Q: Here is the target, a tetratrico peptide repeat group 5 domain-containing protein, or possibly one domain of it: MQGDMTGTSDWPEAGFPGIRINPETLLPQIVNEDACREALAASTDPADHIFVLLVEGHAAEAAELLAEARFKDPESFRLRAFEAEVLRVSNRLDRAVELFRQLLHEVQGTPKEALALQFLGKTQYTAGQTSAAVESFSRALDLRVAQSADAALIYSSTVALQRARDVLDLAC

The starting binder is a nanobody of 115 residues: EVQLVESGGGLVQAGESLRLSCAASGSISSFHFLGWYRQPPGKQREGVAAILNPNDIKYAESVKGRFAISKANAKNTVYLQMNSLRPEDTAVYYCKVRRGINGYWGQGTQVTVSS

The predicted pose of the binder on its target:
Amino acid sequence: MQGDMTGTSDWPEAGFPGIRINPETLLPQIVNEDACREALAASTDPADHIFVLLVEGHAAEAAELLAEARFKDPESFRLRAFEAEVLRVSNRLDRAVELFRQLLHEVQGTPKEALALQFLGKTQYTAGQTSAAVESFSRALDLRVAQSADAALIYSSTVALQRARDVLDLAC
Amino acid sequence: EVQLVESGGGLVQAGESLRLSCAASGSISSFHFLGWYRQPPGKQREGVAAILNPNDIKYAESVKGRFAISKANAKNTVYLQMNSLRPEDTAVYYCKVRRGINGYWGQGTQVTVSS
């Protein structure tokens, strides 16, 4: 616990208390269990509960909650992204990549394009599609800079891009 | 700011071994990437070996089976054991570490392998 807090202070934020992006995996990870638990207990948004379940690797439980949430809000981009995240967590990586490509196509030219590219890049990286991940993260970063996005979002895209490039340097 | 100093390079004959060391001025346990690169004469710098996470070590195909990357956290040092050296391994070798967006490079150590 001490080492995680000390060693994770410069990890990108994941947009929920107690969760940061692991720069090795580019995946969200609980780094402060108490903060995460307190924030989750105070949350009234079912998407937060689904997100934490996905971070914990509980894909089947997340899928159950997601079905209920999608019924009430079928057009939510966040919930559709979580549908693809269930696939990723379940190691259905090729299908997750295809679903994120579909989402990217649907939101191209909108404020959600950079977020869709970030999800796509993360999934491509997890799938070992490192060259494609570099392209997706580079596009996300370019959009976020051009749109003057929050510094935390720009930082997250920068970390992801640089990690994917480091890994690509070793590809044969 | 982290400083890296490579050592262990030199002139060797083909088939011999060298061990490169990269001493860091600070803790290496906080870095999520530890790697060795090389720049052959007249060529671009290329990746050689890296520790990508505790359970994932990668090698360039040209060195696989001959080179081994390792680290000693207590000594803040990254190593590259280079066996069965070939003239094609002649290059300046650099270590690189990364934490967050910050990548740090050493100044390099020359390895020359004569036939």

How does it sit on the target?

A: All structures and outcomes here come from computational prediction, not measurement, and real binding may differ. Residues are numbered sequentially along each chain, not by an antibody scheme.

The nanobody lies mainly along a helical stretch of the target, from Y155 to L170. In its CDR3 loop, I101 rests on target Y155, T158 and V159, while K96 and R98 form salt bridges with target D166, and R99 with target D10. In CDR1, H32 meets target P23, E24 and R163, and F33 lies against target D166. In CDR2, A50 and K58 touch target L170, L52 meets target R163 and V167, and N53 touches target E24. Framework Y37 hydrogen-bonds to target D169.

Q: Is binding impaired by I101F in the binder?

A: Yes, it is predicted to be severely impaired. The isoleucine fits against target Y155, T158 and V159, but with phenylalanine the nanobody has no reliable placement. Both side chains are hydrophobic, so this patch probably selects for shape, and a flat ring is a poor copy of a compact, branched chain. The starting design remains the running best.

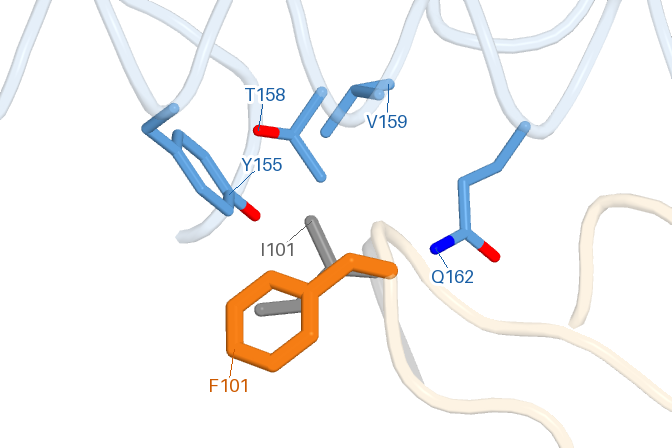
I101F near target Y155, T158, V159 and Q162, with the old side chain gray, the new one orange and target residues blue. The close-ups each come from a single predicted structure, whose polar contacts are dashed; the text goes by what most predictions agree on, which may be fewer bonds.

Q: Would the nanobody bind better or worse after F33L?

A: Much worse, by the prediction. The CDR1 ring lies against target D166, and with leucine no convincing complex emerges. Leucine keeps the hydrophobic character but may lack the reach and broad face needed to cover this part of the helix.

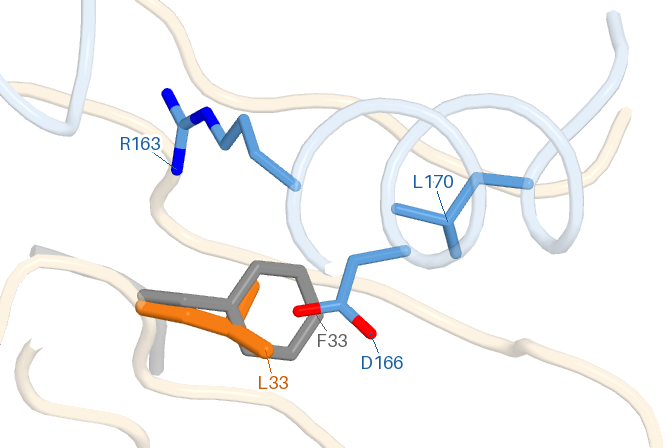
F33L beside target R163, D166 and L170.

Q: Would swapping the running best for the N53S design improve our hit?

A: Yes, a large predicted improvement. Serine touches target E24 from CDR2, as asparagine does, and elsewhere binder F33 gains contact with target L170. The smaller polar side chain may let the nanobody settle more snugly against the helix. N53S is carried forward in the new running best.

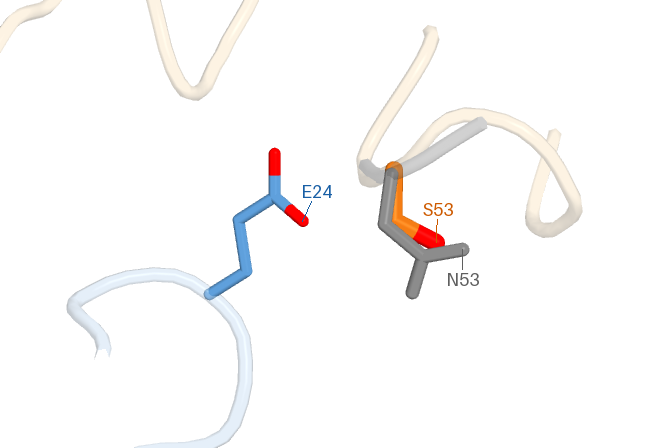
N53S next to target E24.

Q: Does A50S give better affinity than the running best has?

A: No, the expected affinity is far poorer. The alanine's methyl group in CDR2 touches target L170, whereas the serine design has no dependable binding position. The spot may be too tight and nonpolar for an added hydroxyl, which is costly to bury without a hydrogen-bond partner.

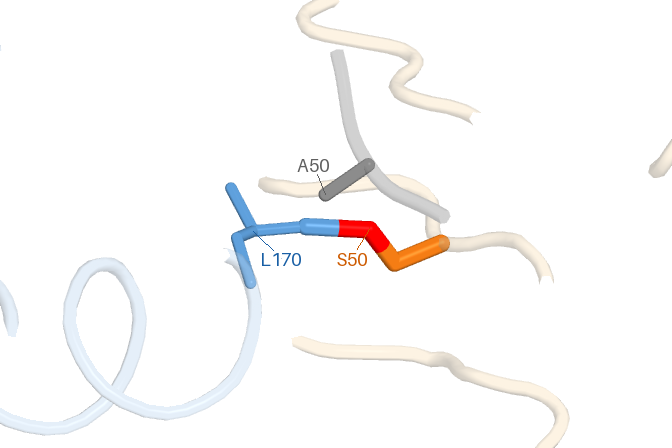
A50S beside target L170.

Q: How would you tag the Y59H design: better, worse or tie?

A: A predicted tie. This CDR2 tyrosine only grazes target L170, and histidine makes no consistent contact, so the position seems peripheral. The running best keeps Y59.

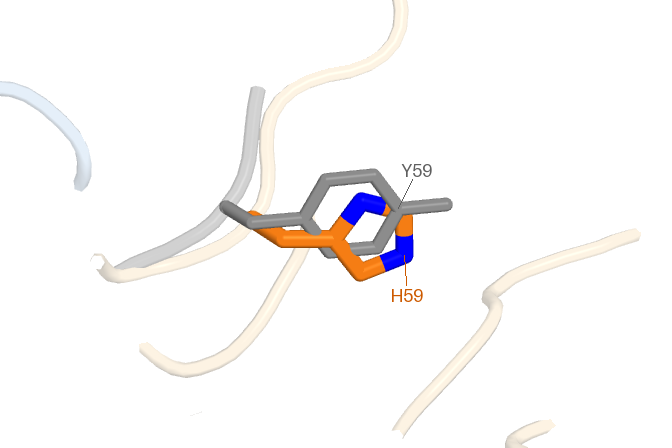
Y59H, with no target residue near enough to be drawn.

Q: Does P54N make this a weaker binder?

A: Yes, it is modelled as far weaker. The proline only brushes target E24, yet the asparagine design cannot be placed with confidence. So faint a contact does not explain the loss. Proline restricts the backbone and may hold CDR2 in a useful shape.

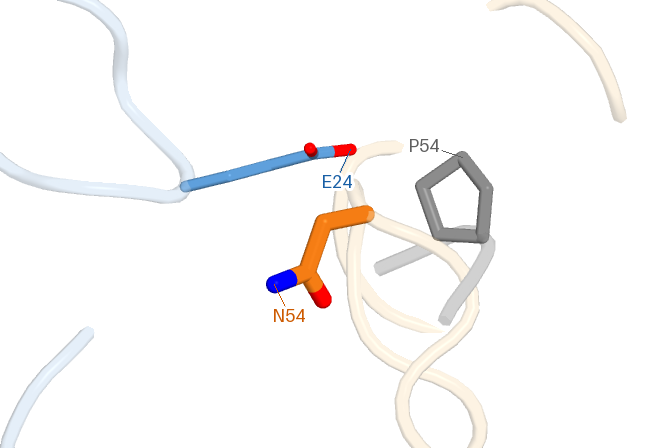
P54N laid onto the earlier design's pose, near target E24.

Q: Is binding impaired by R99N?

A: Yes, the prediction has it impaired. In the running best, this CDR3 arginine is only in marginal contact with target D10, as is the asparagine, so the contacts say little. Losing a positive charge near the aspartate may remove an attraction that works without close packing.

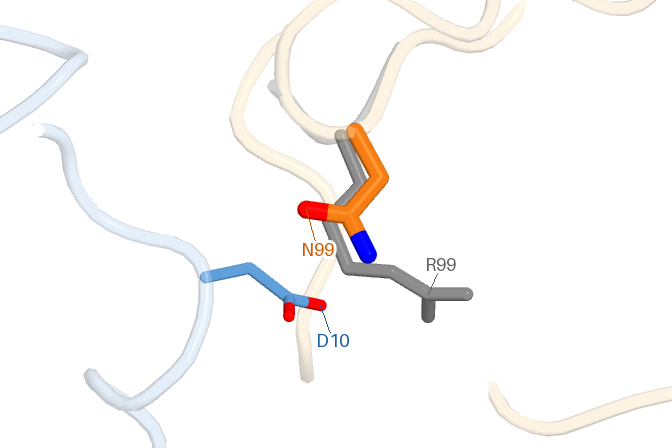
R99N near target D10.

Q: Would binding be better or worse after L52F?

A: Far worse, as computed. This CDR2 leucine rests on target V167 and has a backbone hydrogen bond with target R163. With phenylalanine, the bound arrangement becomes uncertain. The site plausibly needs leucine's particular shape to keep both the packing and the backbone in place.

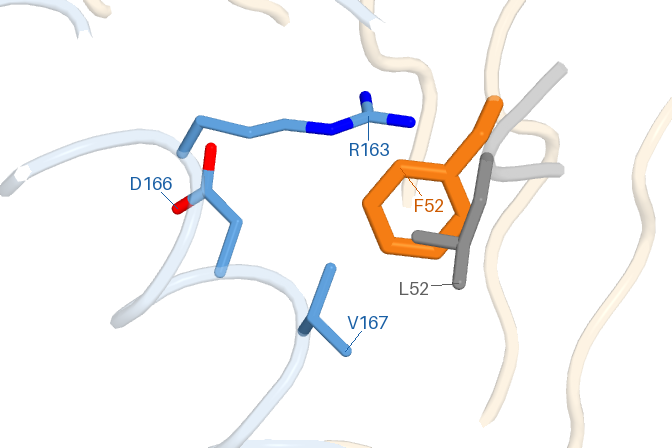
L52F beside target R163, D166 and V167.

Q: Would the A50F design be an improvement on the running best?

A: No, a major predicted setback. Where alanine fits against target L170, phenylalanine leaves the nanobody without a trustworthy fit. Since a nonpolar ring fails as serine does, lack of room is a likelier common cause than polarity alone.

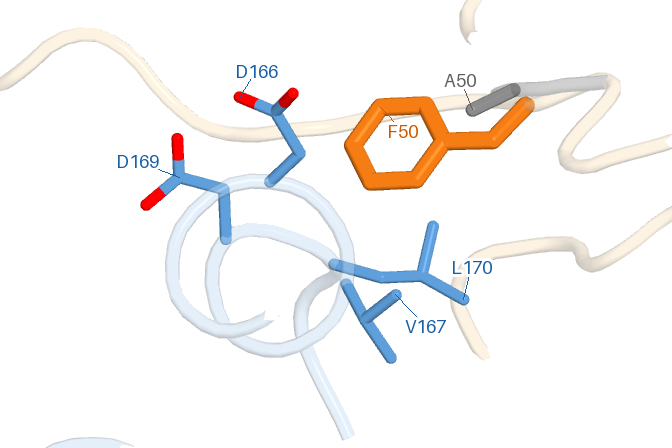
A50F among target D166, V167, D169 and L170.

Q: Does A50V give the binder better affinity?

A: No, its modelled affinity is much poorer. Valine is a modest enlargement and chemically suits target L170, which the alanine touches, but again no well-defined complex results. This suggests that the chains approach too closely here for much more than a methyl group.

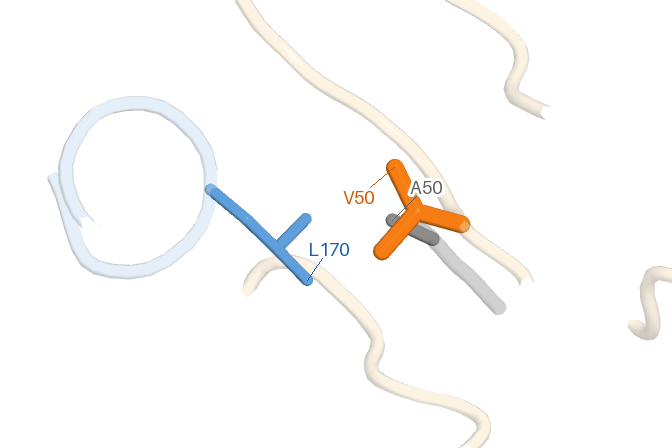
A50V next to target L170.

Q: Better, worse or tie for I101M?

A: Worse, in the prediction. In the running best, the isoleucine spans target Y155, T158, V159 and Q162, while methionine keeps only Y155. A flexible, unbranched chain apparently covers this patch less well, which agrees with the shape preference suggested by phenylalanine.

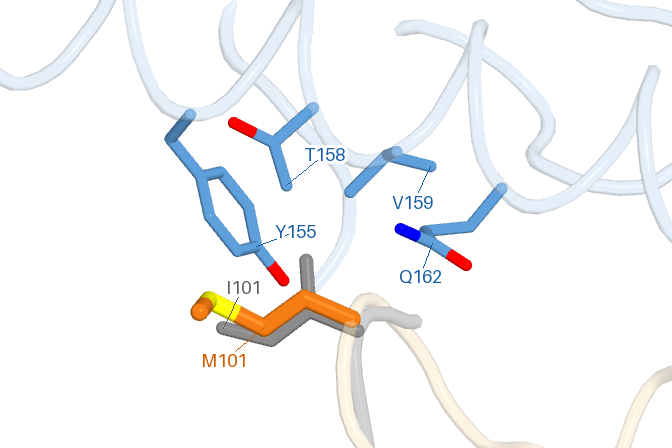
I101M with target Y155, T158, V159 and Q162.

Q: Does L52V weaken the binder?

A: Yes, it is expected to bind far more weakly. Leucine engages target R163 and V167, but the valine design finds no assured position. Valine is shorter and branches next to the backbone, so it may fall short of V167 or disturb the hydrogen bond. With a larger and a smaller replacement both failing, the fit looks specific.

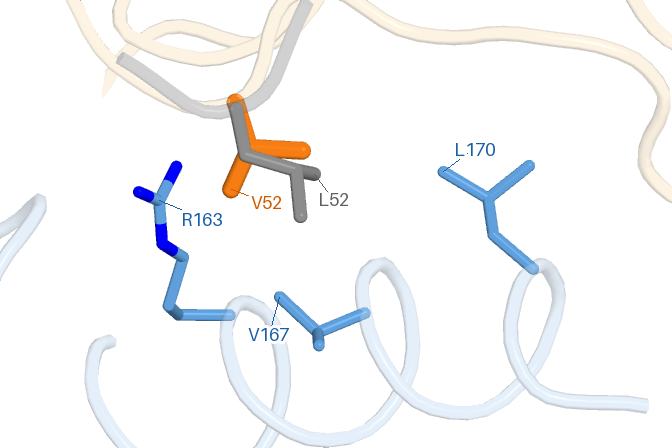
L52V near target R163, V167 and L170.

Q: With N53S now in place, is binding impaired by F33L?

A: Yes, the predicted impairment is again large. The phenylalanine now covers target L170 as well as D166, and leucine still gives no credible complex. The gain from N53S evidently does not make the ring dispensable.

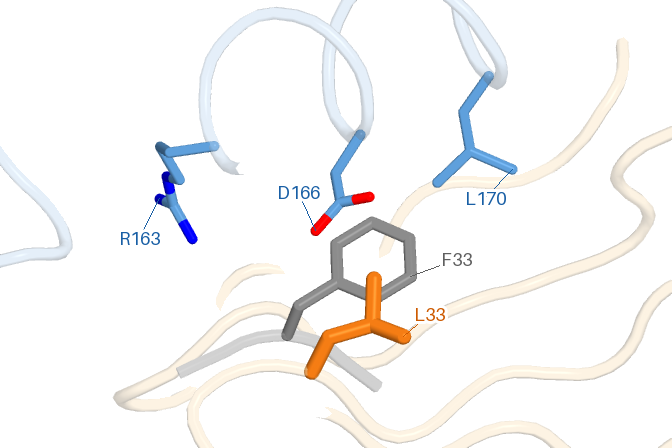
F33L in the N53S design, beside target R163, D166 and L170.

Q: Would the nanobody bind better or worse after R98D?

A: Much worse, according to the prediction. This CDR3 arginine lies against target Q162 and D166, with a hydrogen bond to the first and a salt bridge to the second. The aspartate design sits differently, with D98 just skimming target A67. Reversing the charge probably turns attraction to D166 into repulsion.

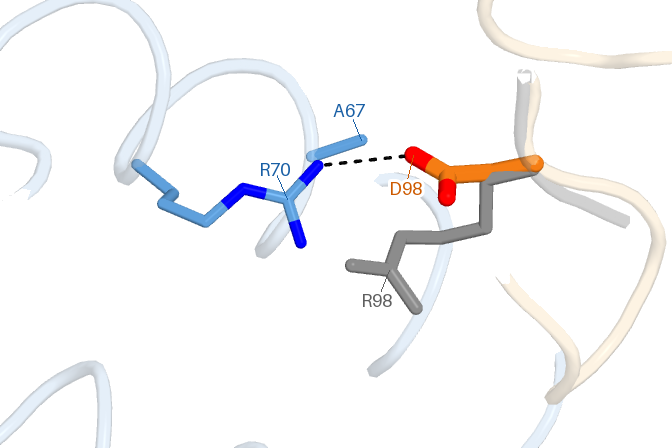
R98D with the old binder laid onto the new pose, near target A67 and R70.

Q: Would swapping the running best for the G100L design improve our hit?

A: Yes, an improvement is predicted. The CDR3 glycine makes only glancing contact with target Y155, V159 and Q162. Leucine nestles against target D10, W11 and P23 in the loops and V159 on the helix. It likely fills an open, largely hydrophobic space that glycine cannot occupy. G100L joins N53S in the running best.

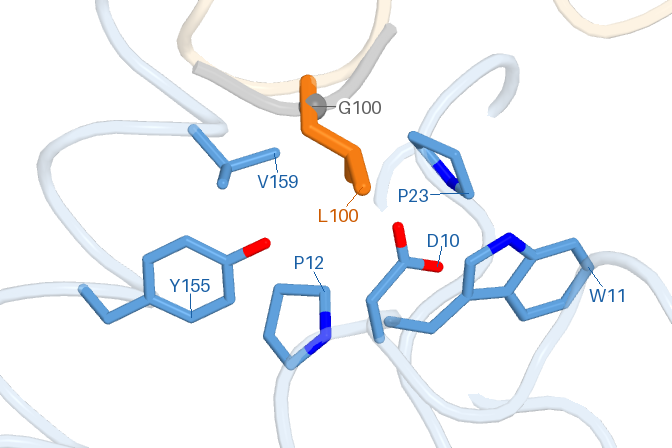
G100L among target D10, W11, P12, P23, Y155 and V159.

Q: Does F33I give better affinity than this running best has?

A: No, the computed affinity is far poorer. Isoleucine keeps the contact with target D166 but loses L170, and binder Y37 loses both its hydrogen bond and its packing with target D169. The ring may therefore help seat the neighboring framework as well as covering the helix.

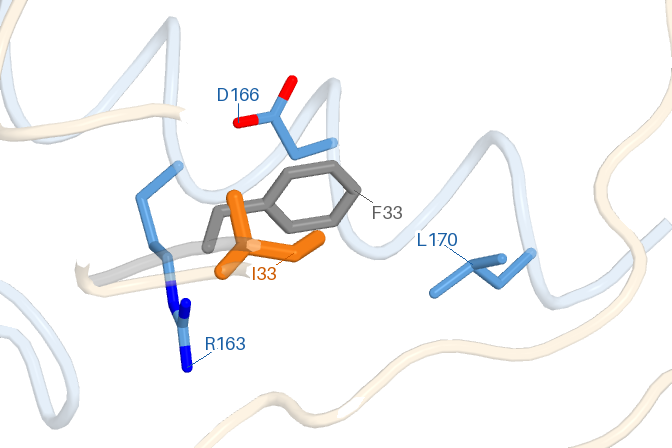
F33I beside target R163, D166 and L170.

Q: Which tag fits F33M: better, worse or tie?

A: Worse, as modelled. Methionine also holds target D166 and loses L170. Binder S53 gains a hydrogen bond to target E24, and the backbone hydrogen bond with target R163 passes from binder L52 to S53, but this does not make up the loss. Methionine's length and flexibility may imitate the ring better than leucine or isoleucine can, though only in part.

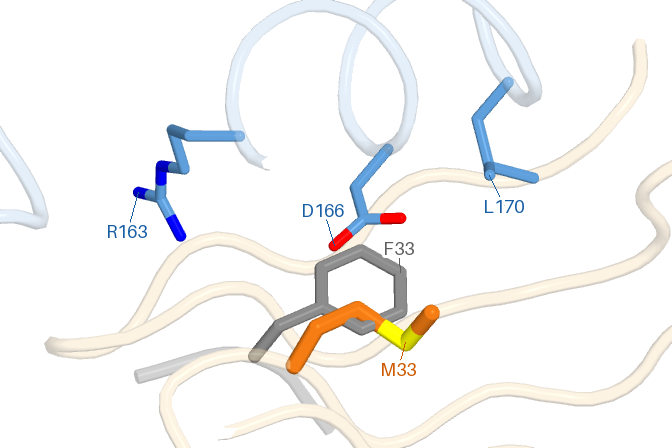
F33M beside target R163, D166 and L170.

Q: With G100L present, does R98D make this a weaker binder?

A: Yes, far weaker in the prediction. The arginine still bonds with target Q162 and D166, and with aspartate there is no reliable docking. The added leucine packing apparently cannot offset losing those bonds and putting like charges together.

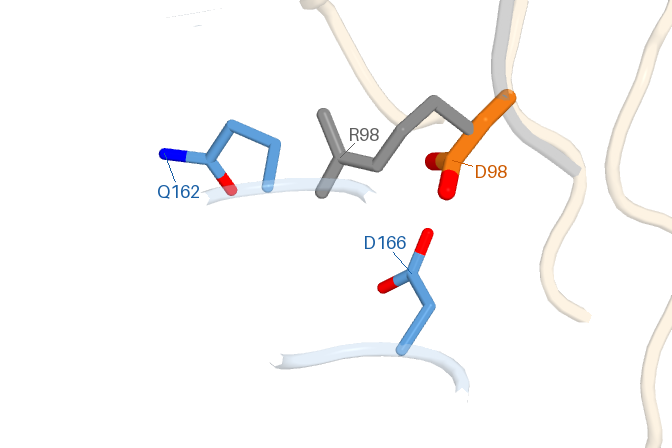
R98D laid onto the earlier design's pose, near target Q162 and D166.

Q: Which design is best overall?

A: N53S/G100L, which has a confidently modelled interface and is predicted to bind far better than the start. Its sequence is: EVQLVESGGGLVQAGESLRLSCAASGSISSFHFLGWYRQPPGKQREGVAAILSPNDIKYAESVKGRFAISKANAKNTVYLQMNSLRPEDTAVYYCKVRRLINGYWGQGTQVTVSS

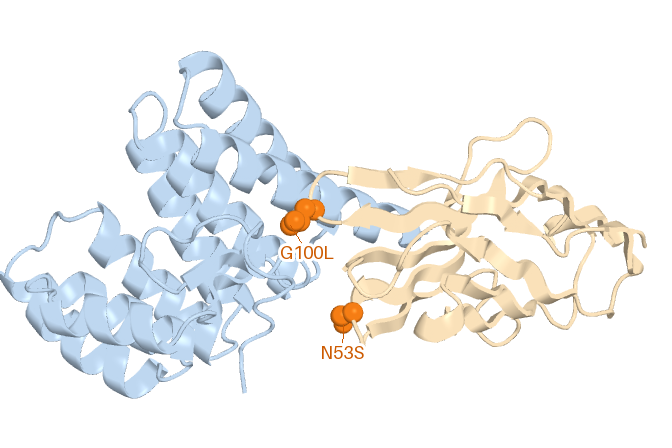
The whole N53S/G100L complex, with the target pale blue, the binder pale orange and the changed side chains as orange spheres.

Q: What does this target want from a binder?

A: The predictions favor positive charge facing its aspartates. Binder K96 and R98 pair with target D166, while R99, in the best design, pairs with target D10 and hydrogen-bonds to the backbone of target G7.

They also favor closely fitted hydrophobic side chains on the binder: an aromatic ring at 33 over target D166 and L170, alanine at 50 against L170, leucine at 52 on V167, and isoleucine at 101 on Y155, T158 and V159. Binder position 100 has room for a leucine that links the target's loops and helix, while position 53 does better with a small serine beside target E24. Binder H32, Y37, K58 and E61 also make contacts, though their preferences, like those of K96, are untested.

The predictions argue against removing the positive charge at binder position 99 or reversing it at 98, enlarging A50, giving up P54, or treating hydrophobic side chains as interchangeable at 33, 52 and 101.